# Design review: a 64-residue minibinder on a PLAT domain

## The target surface

The binder covers a mixed surface of exposed strands and the loops beside them, on a PLAT domain-containing protein from an unclassified *Nonomuraea*. PLAT domains are β-sandwich folds, often found in proteins that act at membranes or on lipids. Structures and binding outcomes alike were computed from models of the interface, and nothing was measured.

Target sequence: MSPDPRNSSQAITTISARIKTGGDGTSDGASGGVDHYKADVYLGITGREYFLARSDVNDFQVGSDHTYVLGDGANVMHPDENDPRKPQRRFGDLRHEPVYLRFRASEETPEDRWHLAAVEVTVTGADGSTLGYSADIGADGIWLGQQTGQVVHLSLGRTETASSSQARASDRALKTAITPVAWQ

Starting binder: MLDDFELINLTTGTTYRVEPVDGPGTLRARKDPDDPDNYVIIENLVPTDDPDVYEVGDYRYRRR

Predicted structure:
């Protein structure tokens, strides 16, 4: 068994997320994108959430392909509040926590969905080493939303590309025979 | 008088103190409850054949 590179306690300097938004729904006419300020997208990694927003682009428009940088060289809004160095996170933190994207529709349009076409997250350490995460998203992408599930989990994919042929959605709509637990 | 409870991520070994938040099916999970800014969101856990075990994505969790 190969050593898990997440056994290192090396300091993380940068986390970057490249996110592609797909097209509108062809069968139901649903918009695949969300406008800037109409919904929130978070990256969950290292045991916390980071807010993925840039003031210089229209985040998550249909067909967009934007990269969000946290930590060293940050381009996100509120960079000090979205900094994996404050408090300092380490590669070892990655093996103990899920890695995911979370879409949260606005209260004004809670039925909105987001068509995710691709996500690639790169974690960079102080010595320049990297780890990559991605979601198994098929050619049709996946839709995130209140009714279809707001979270997609990412997997460590730094050493392979062969497992990316089809996404397995973790949301309730794709597990149609099983109702998720409602916590009250 | 809902109390927080524990979930153990059986895939990673991490124990979380969790609380329901916003909407049905959403949990805020903390390793360190004294660190309020450091949490993950666990959403849409589904039951398994084991009444104490739930799953989402590639992760399985045990409630204690």
């Amino acid at each position: 068994m190969s050593p898990d590179p997440r056994n290192s306690s090396q300091a993380i300097t940068t986390i970057s997320a490249r996110i592609k938004t797909g097209g509108d729904g062809t069968s139901d006419g649903a918009s695949g994108g969300v406008d800037h300020y109409k919904a929130d997208v978070y990256l969950g990694i290292t045991g916390r959430e980071y807010f993925l927003a840039r003031s210089d682009v229209n985040d998550f428009q249909v067909g967009s392909d934007h990269t969000y940088v946290l930590g060293d060289g940050a381009n996100v809004m509120h960079p000090d509040e979205n900094d994996p160095r404050k408090p300092q996170r380490r590669f070892g933190d990655l093996r103990h926590e899920p890695v995911y994207l979370r879409f949260r529709a606005s209260e004004e349009t809670p039925e909105d969905r987001w068509h995710l076409a691709a996500v690639e997250v790169t974690v960079t350490g102080a010595d320049g080493s990297t780890l990559g995460y991605s979601a198994d998203i098929g050619a049709d992408g996946i839709w995130l939303g209140q009714q279809t599930g707001q979270v997609v989990h990412l997997s460590l994919g730094r050493t392979e590309t062969a497992s990316s042929s089809q996404a397995r959605a973790s949301d309730r709509a794709l597990k149609t025979a099983i109702t998720p637990v409602a916590w009250q | 008088m809902l109390d927080d409870f524990e979930l153990i991520n059986l895939t990673t070994g991490t124990t979380y103190r969790v609380e329901p938040v916003d909407g049905p099916g959403t949990l805020r999970a903390r390793k360190d409850p004294d660190d309020p800014d450091n949490y993950v969101i666990i959403e849409n856990l589904v039951p398994t054949d084991d009444p104490d075990v739930y799953e989402v994505g590639d992760y399985r969790y045990r409630r204690r």

On the target, the site combines three kinds of chemistry. W183 and its loop neighbors I178, P180, V181 and A182 form a greasy patch. Y100, P98 and H153 add aromatic and nonpolar surface nearby. Around them lie charged residues, including R48, E49, R89, E97 and R102. The starting binder set F5, P20, L27, L45 and Y54 against W183, ran strand 4 past Y100, and used polar side chains at the edges.

## Strands 6 and 3

The first variant was Y61L, in strand 6 of the binder. Y61 made only light contact with the target's P98. With Y61L, the predicted association of this binder with the target seems to deteriorate, and by a large margin. The model no longer settled on a reliable placement, so there are no new contacts to read. Leucine lacks tyrosine's aromatic ring and hydroxyl, and that loss may matter more than the light contact suggests. The starting design remained the running best.

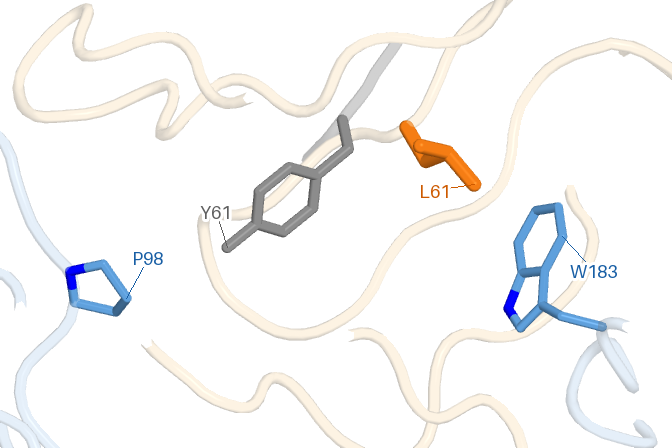
Close-up of Y61L laid onto the earlier design's pose, with the old side chain in gray, the new one in orange, and target residues P98 and W183 in blue. The close-ups each come from a single predicted structure, whose polar contacts are dashed; the description keeps to bonds found in a majority of the models.

Next came L27N, in strand 3, where the binder's L27 lay against the target's W183. I'd call L27N a clear loser for binding the target, as predicted: the drop was large. Here too the modeled placement was unreliable, leaving no contacts to compare. A plausible reason is that asparagine puts a polar group where a nonpolar side chain had met a large aromatic one. L27 stayed.

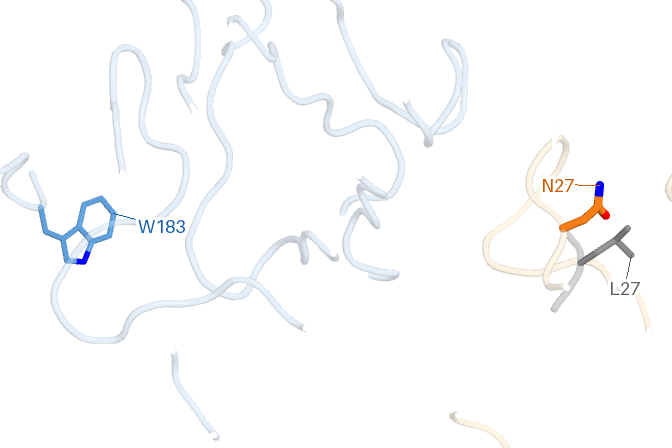
Close-up of L27N, with the target's W183 drawn.

## The loop at G25 and the strand 5 hairpin

The next variant was G25R, in the loop before strand 3. G25 has no side chain, and it only grazed the target's V181 and W183. Regarding the target, the G25R variant was predicted to be a better binder than the running best. R25 still touched the surface lightly, but its reach now took in P180 and A182 as well as V181 and W183. The likely gain is simply a longer side chain lying over more of the target, though such light contacts explain the result only in part. G25R was carried forward.

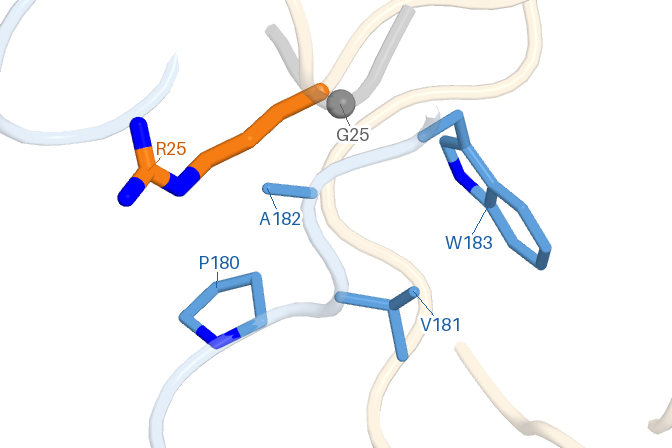
Close-up of G25R, with target residues P180, V181, A182 and W183 drawn.

G57L changed the loop between strands 5 and 6. G57 sat close to the target's H153 and R172 without a firm contact to either. G57L makes predicted binding much weaker. No dependable placement came out of the model, so the new leucine's surroundings can't be described. My inference is that the loop has little room for a bulky side chain where glycine had none. The running best kept G57.

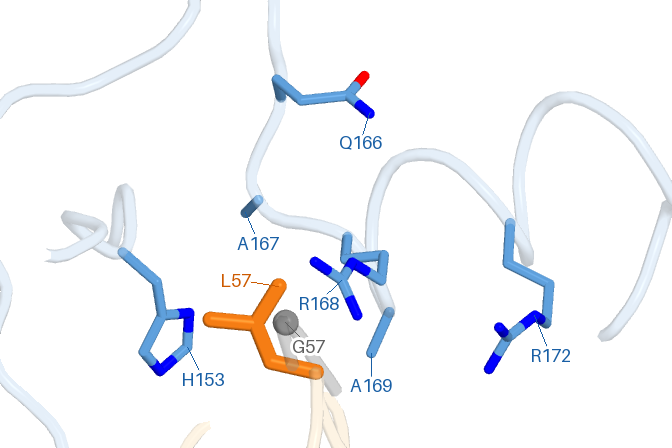
Close-up of G57L, with target residues H153, Q166, A167, R168, A169 and R172 drawn.

E55K, in strand 5, reversed a charge at a position with no lasting contact to the target. With E55K, the association of this binder with the target seems to deteriorate sharply, according to the prediction. K55 found no lasting contact either. The visible loss was nearby, where the binder's D58 gave up its hydrogen bond to the target's S155. The charge reversal may have disturbed this region, but the contacts don't account for so large a drop. E55 was kept.

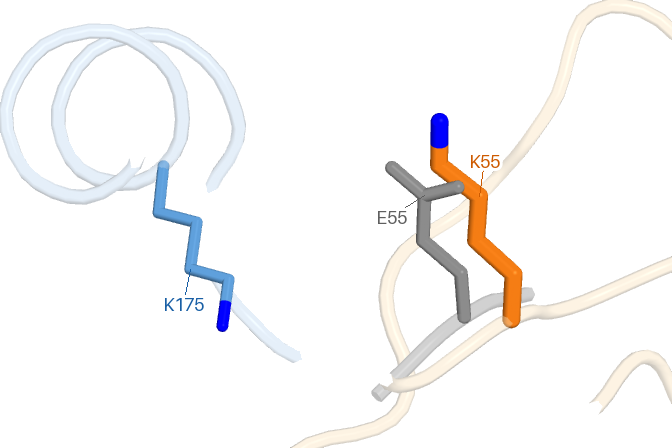
Close-up of E55K, with the target's K175 drawn.

## Loops facing E97, W183 and H96

K31S replaced a lysine in the loop after strand 3. K31 formed a salt bridge with the target's E97. I'd call K31S a winner for binding the target, at least as predicted. S31 kept a hydrogen bond to E97. Elsewhere, the binder's D35 gained a salt bridge with R89 and D37 came to rest on R48, while N38 exchanged its hydrogen bond to R89 for one to the backbone of G47. Removing the lysine's positive charge may have left the nearby acids freer to pair with the target's arginines. K31S joined G25R in the running best.

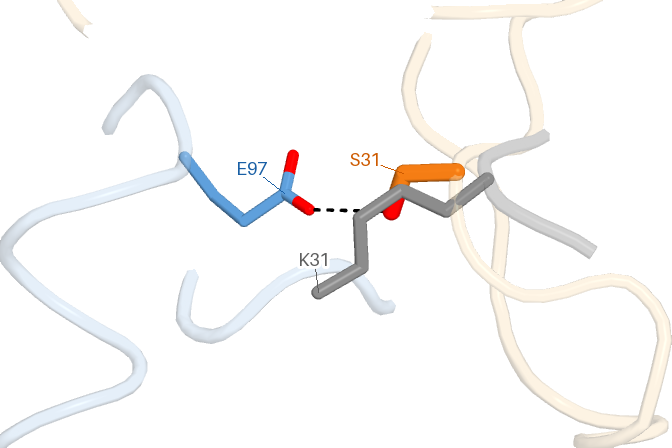
Close-up of K31S, with the target's E97 drawn.

P24M altered the loop beside R25. P24 lay against the target's A182 and shared a backbone-to-backbone hydrogen bond with W183. Regarding the target, the P24M variant was predicted to be a worse binder than the running best. M24 held no stable contact. R25 gained a hydrogen bond to the backbone of Q146, but F5 and L27 both came away from W183, and N44 from P180. Methionine is far more flexible than proline, which may have loosened this loop. P24 stayed.

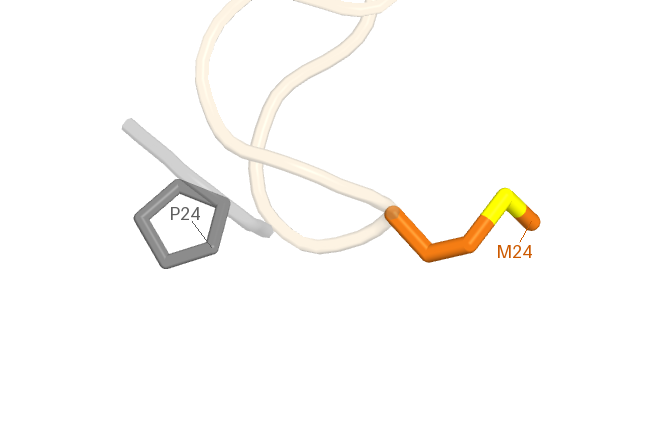
Close-up of P24M, with the old binder laid onto the new pose and no target residue close enough to be drawn.

T12S made a small change in a loop near the start of the binder, where T12 rested on the target's H96. T12S makes predicted binding weaker. S12 still rested on H96, and no other contact was seen to change. Serine lacks threonine's methyl group, so a little nonpolar surface may have been lost, but the contacts alone don't settle it. T12 was retained.

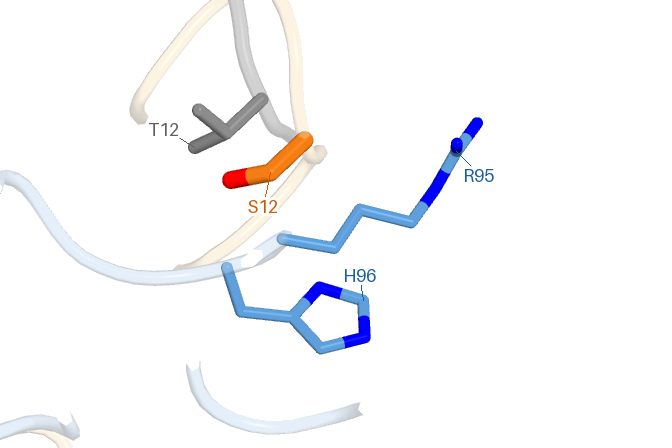
Close-up of T12S, with target residues R95 and H96 drawn.

## Around the target's W183

Y54H was made in strand 5, where the binder's Y54 lay across V181 and W183 of the target. With Y54H, the predicted association of this binder with the target seems to deteriorate. H54 kept no stable contact, and the whole binder shifted. Y59 picked up a hydrogen bond to the backbone of E97, but L27 left W183, and the backbone hydrogen bonds from P24 to W183 and from L45 to V181 were lost. Histidine's smaller, more polar ring probably suits this greasy patch less well. Y54 remained.

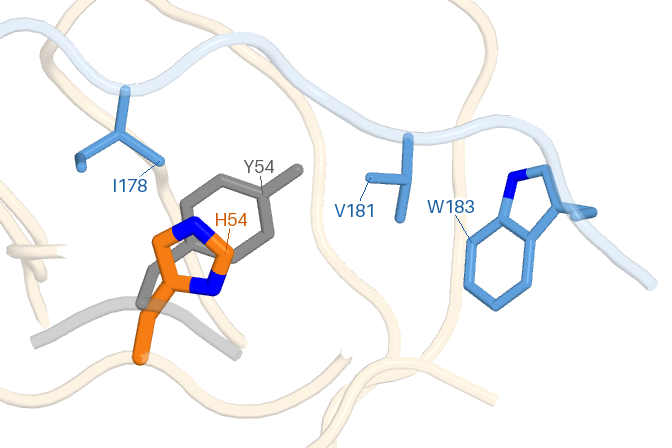
Close-up of Y54H, with target residues I178, V181 and W183 drawn.

R63K, near the end of strand 6, exchanged one positively charged residue for another. R63 touched the target's W183 only lightly. I'd call R63K neutral for binding the target, on the model's prediction. K63 made a firmer contact with W183, yet this brought no predicted gain. Both side chains are long and positively charged, which may be why the exchange mattered so little. The change was not carried forward.

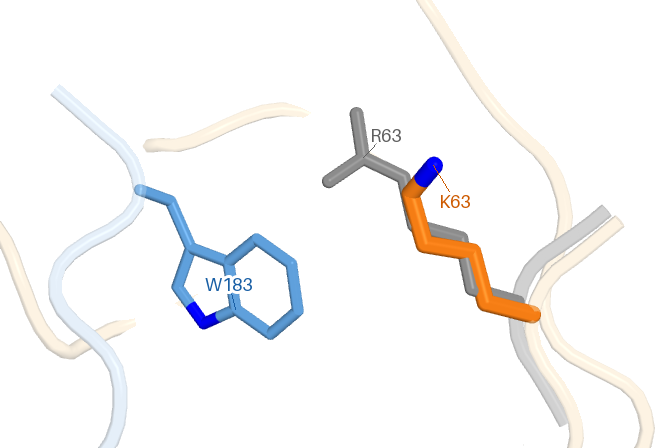
Close-up of R63K, with the target's W183 drawn.

L27I returned to strand 3, this time keeping a nonpolar side chain where L27 met W183. Regarding the target, the L27I variant was predicted to be a much worse binder than the running best. I27 still lay against W183, but the binder's Y54 lost its own contact there. Isoleucine has the same size and greasiness as leucine, so the position may be sensitive to side-chain shape as well as polarity. The leucine stayed.

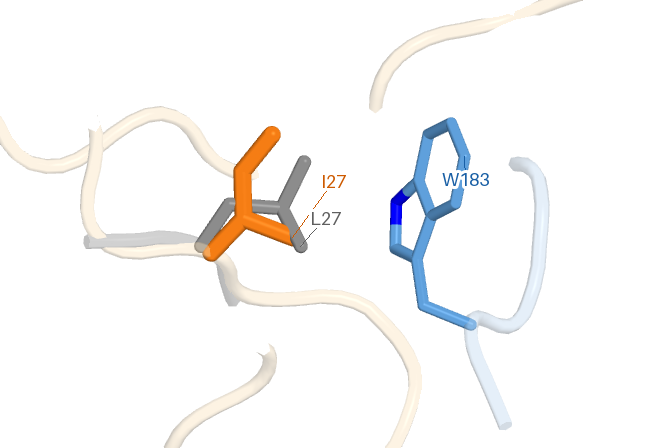
Close-up of L27I, with the target's W183 drawn.

L45F enlarged a side chain in the loop after strand 4. L45 rested on W183 and shared a backbone-to-backbone hydrogen bond with V181. L45F makes predicted binding much weaker. F45 still met W183, but the hydrogen bond to V181 disappeared, V46 lost its contact with P180, and Y54 lost its contact with V181. The bulkier ring may have pushed neighboring residues out of place. L45 was kept.

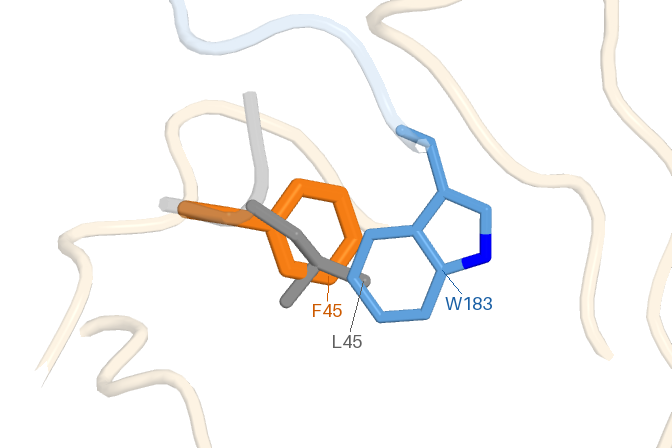
Close-up of L45F, with the target's W183 drawn.

## Strand 4 and the residues at its ends

V40H was made in strand 4, where V40 nestled against G47, P98 and Y100 of the target. With V40H, the association of this binder with the target seems to deteriorate, by prediction. H40 held on to P98 and Y100 but not G47, and the adjacent I41 lost its side-chain contact with Y100. Histidine is larger and more polar than valine, a likely poor match for this mostly nonpolar spot. V40 stayed in the running best.

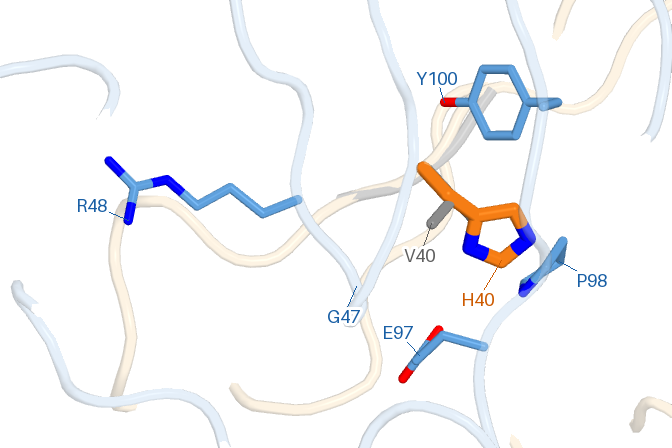
Close-up of V40H, with target residues G47, R48, E97, P98 and Y100 drawn.

Y39W sat just before strand 4. Y39 made backbone-to-backbone hydrogen bonds with G47 and R48, and its side chain both lay against E49 and hydrogen-bonded to it. I'd call Y39W a heavy loser for binding the target, as computed. W39 kept the backbone link to G47 and the contact with E49, but lost the link to R48 and the side-chain hydrogen bond. Tryptophan has no hydroxyl, which may explain part of the loss. Y39 was retained.

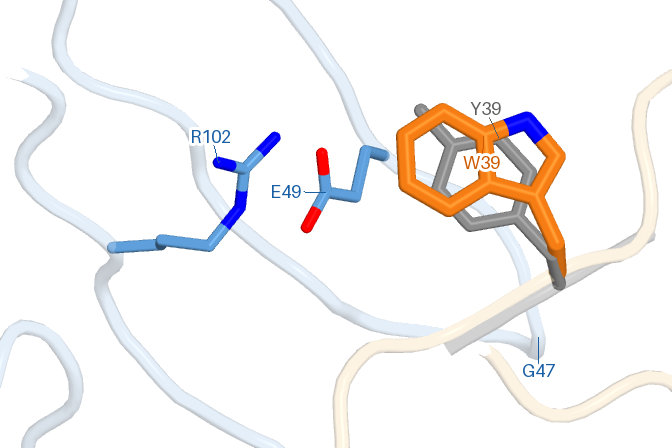
Close-up of Y39W, with target residues G47, E49 and R102 drawn.

E43D shortened an acid at the end of strand 4. E43 hydrogen-bonded to the backbone of Q150 and V151 and to the Q150 side chain, and lay against both residues. Regarding the target, the E43D variant was predicted to be a better binder than the running best. D43 kept its packing and the hydrogen bond to the backbone of Q150, but gave up the others. Around it, the backbone of D22 gained a hydrogen bond to Q146, T26 one to Q150, and N44 one to the backbone of T148. The shorter acid keeps the charge and may let its neighbors sit closer. E43D was carried forward.

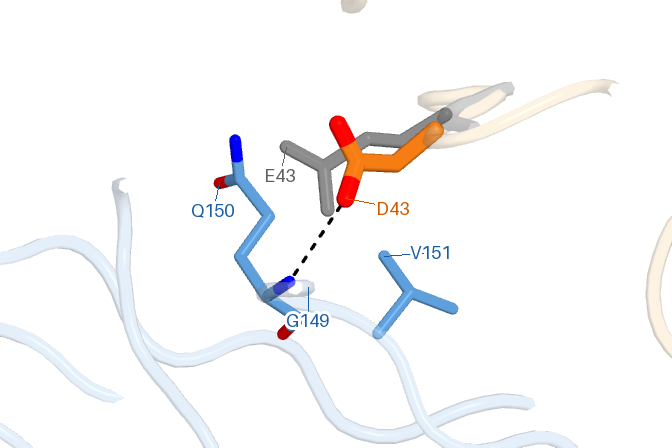
Close-up of E43D, with target residues G149, Q150 and V151 drawn.

## The finished design

The overall best design carries G25R, K31S and E43D, and its predicted binding is far better than that of the starting binder.

Final binder: MLDDFELINLTTGTTYRVEPVDGPRTLRARSDPDDPDNYVIIDNLVPTDDPDVYEVGDYRYRRR

In its model, R25 hydrogen-bonds to the backbone of Q147 and rests on P180, S31 hydrogen-bonds to E97, and D35 pairs with R89. D22 also forms a salt bridge with R104. The original nonpolar contacts around W183 and Y100 remain in place.

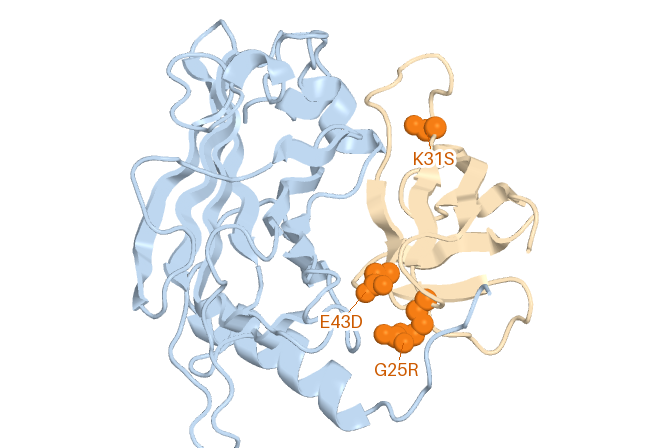
The whole final complex, with the target in pale blue, the binder in pale orange, and the side chains that differ from the start shown as orange spheres.

## What this target wants from a binder

The predictions favor a nonpolar core facing the target's W183 and V181. At 27 they favor leucine specifically, since both asparagine and isoleucine fared far worse. Leucine is also preferred to phenylalanine at 45, and tyrosine to histidine at 54. Proline at 24 appears to help hold the adjoining loop.

Along strand 4, the predictions favor a compact nonpolar side chain at 40, against P98 and Y100, and tyrosine at 39, beside E49. At 43 a short acid facing Q150 did better than a longer one.

At the edges, a long, positively charged side chain is favored at 25, and a small polar one at 31, facing E97. Threonine is preferred to serine at 12, while arginine and lysine look interchangeable at 63.

The changes to avoid are added bulk at G57, charge reversal at E55 and loss of the tyrosine at 61, although the contacts explain these losses poorly. F5, P20 and I41 also touch the target but were never varied, so their importance remains an inference from the model.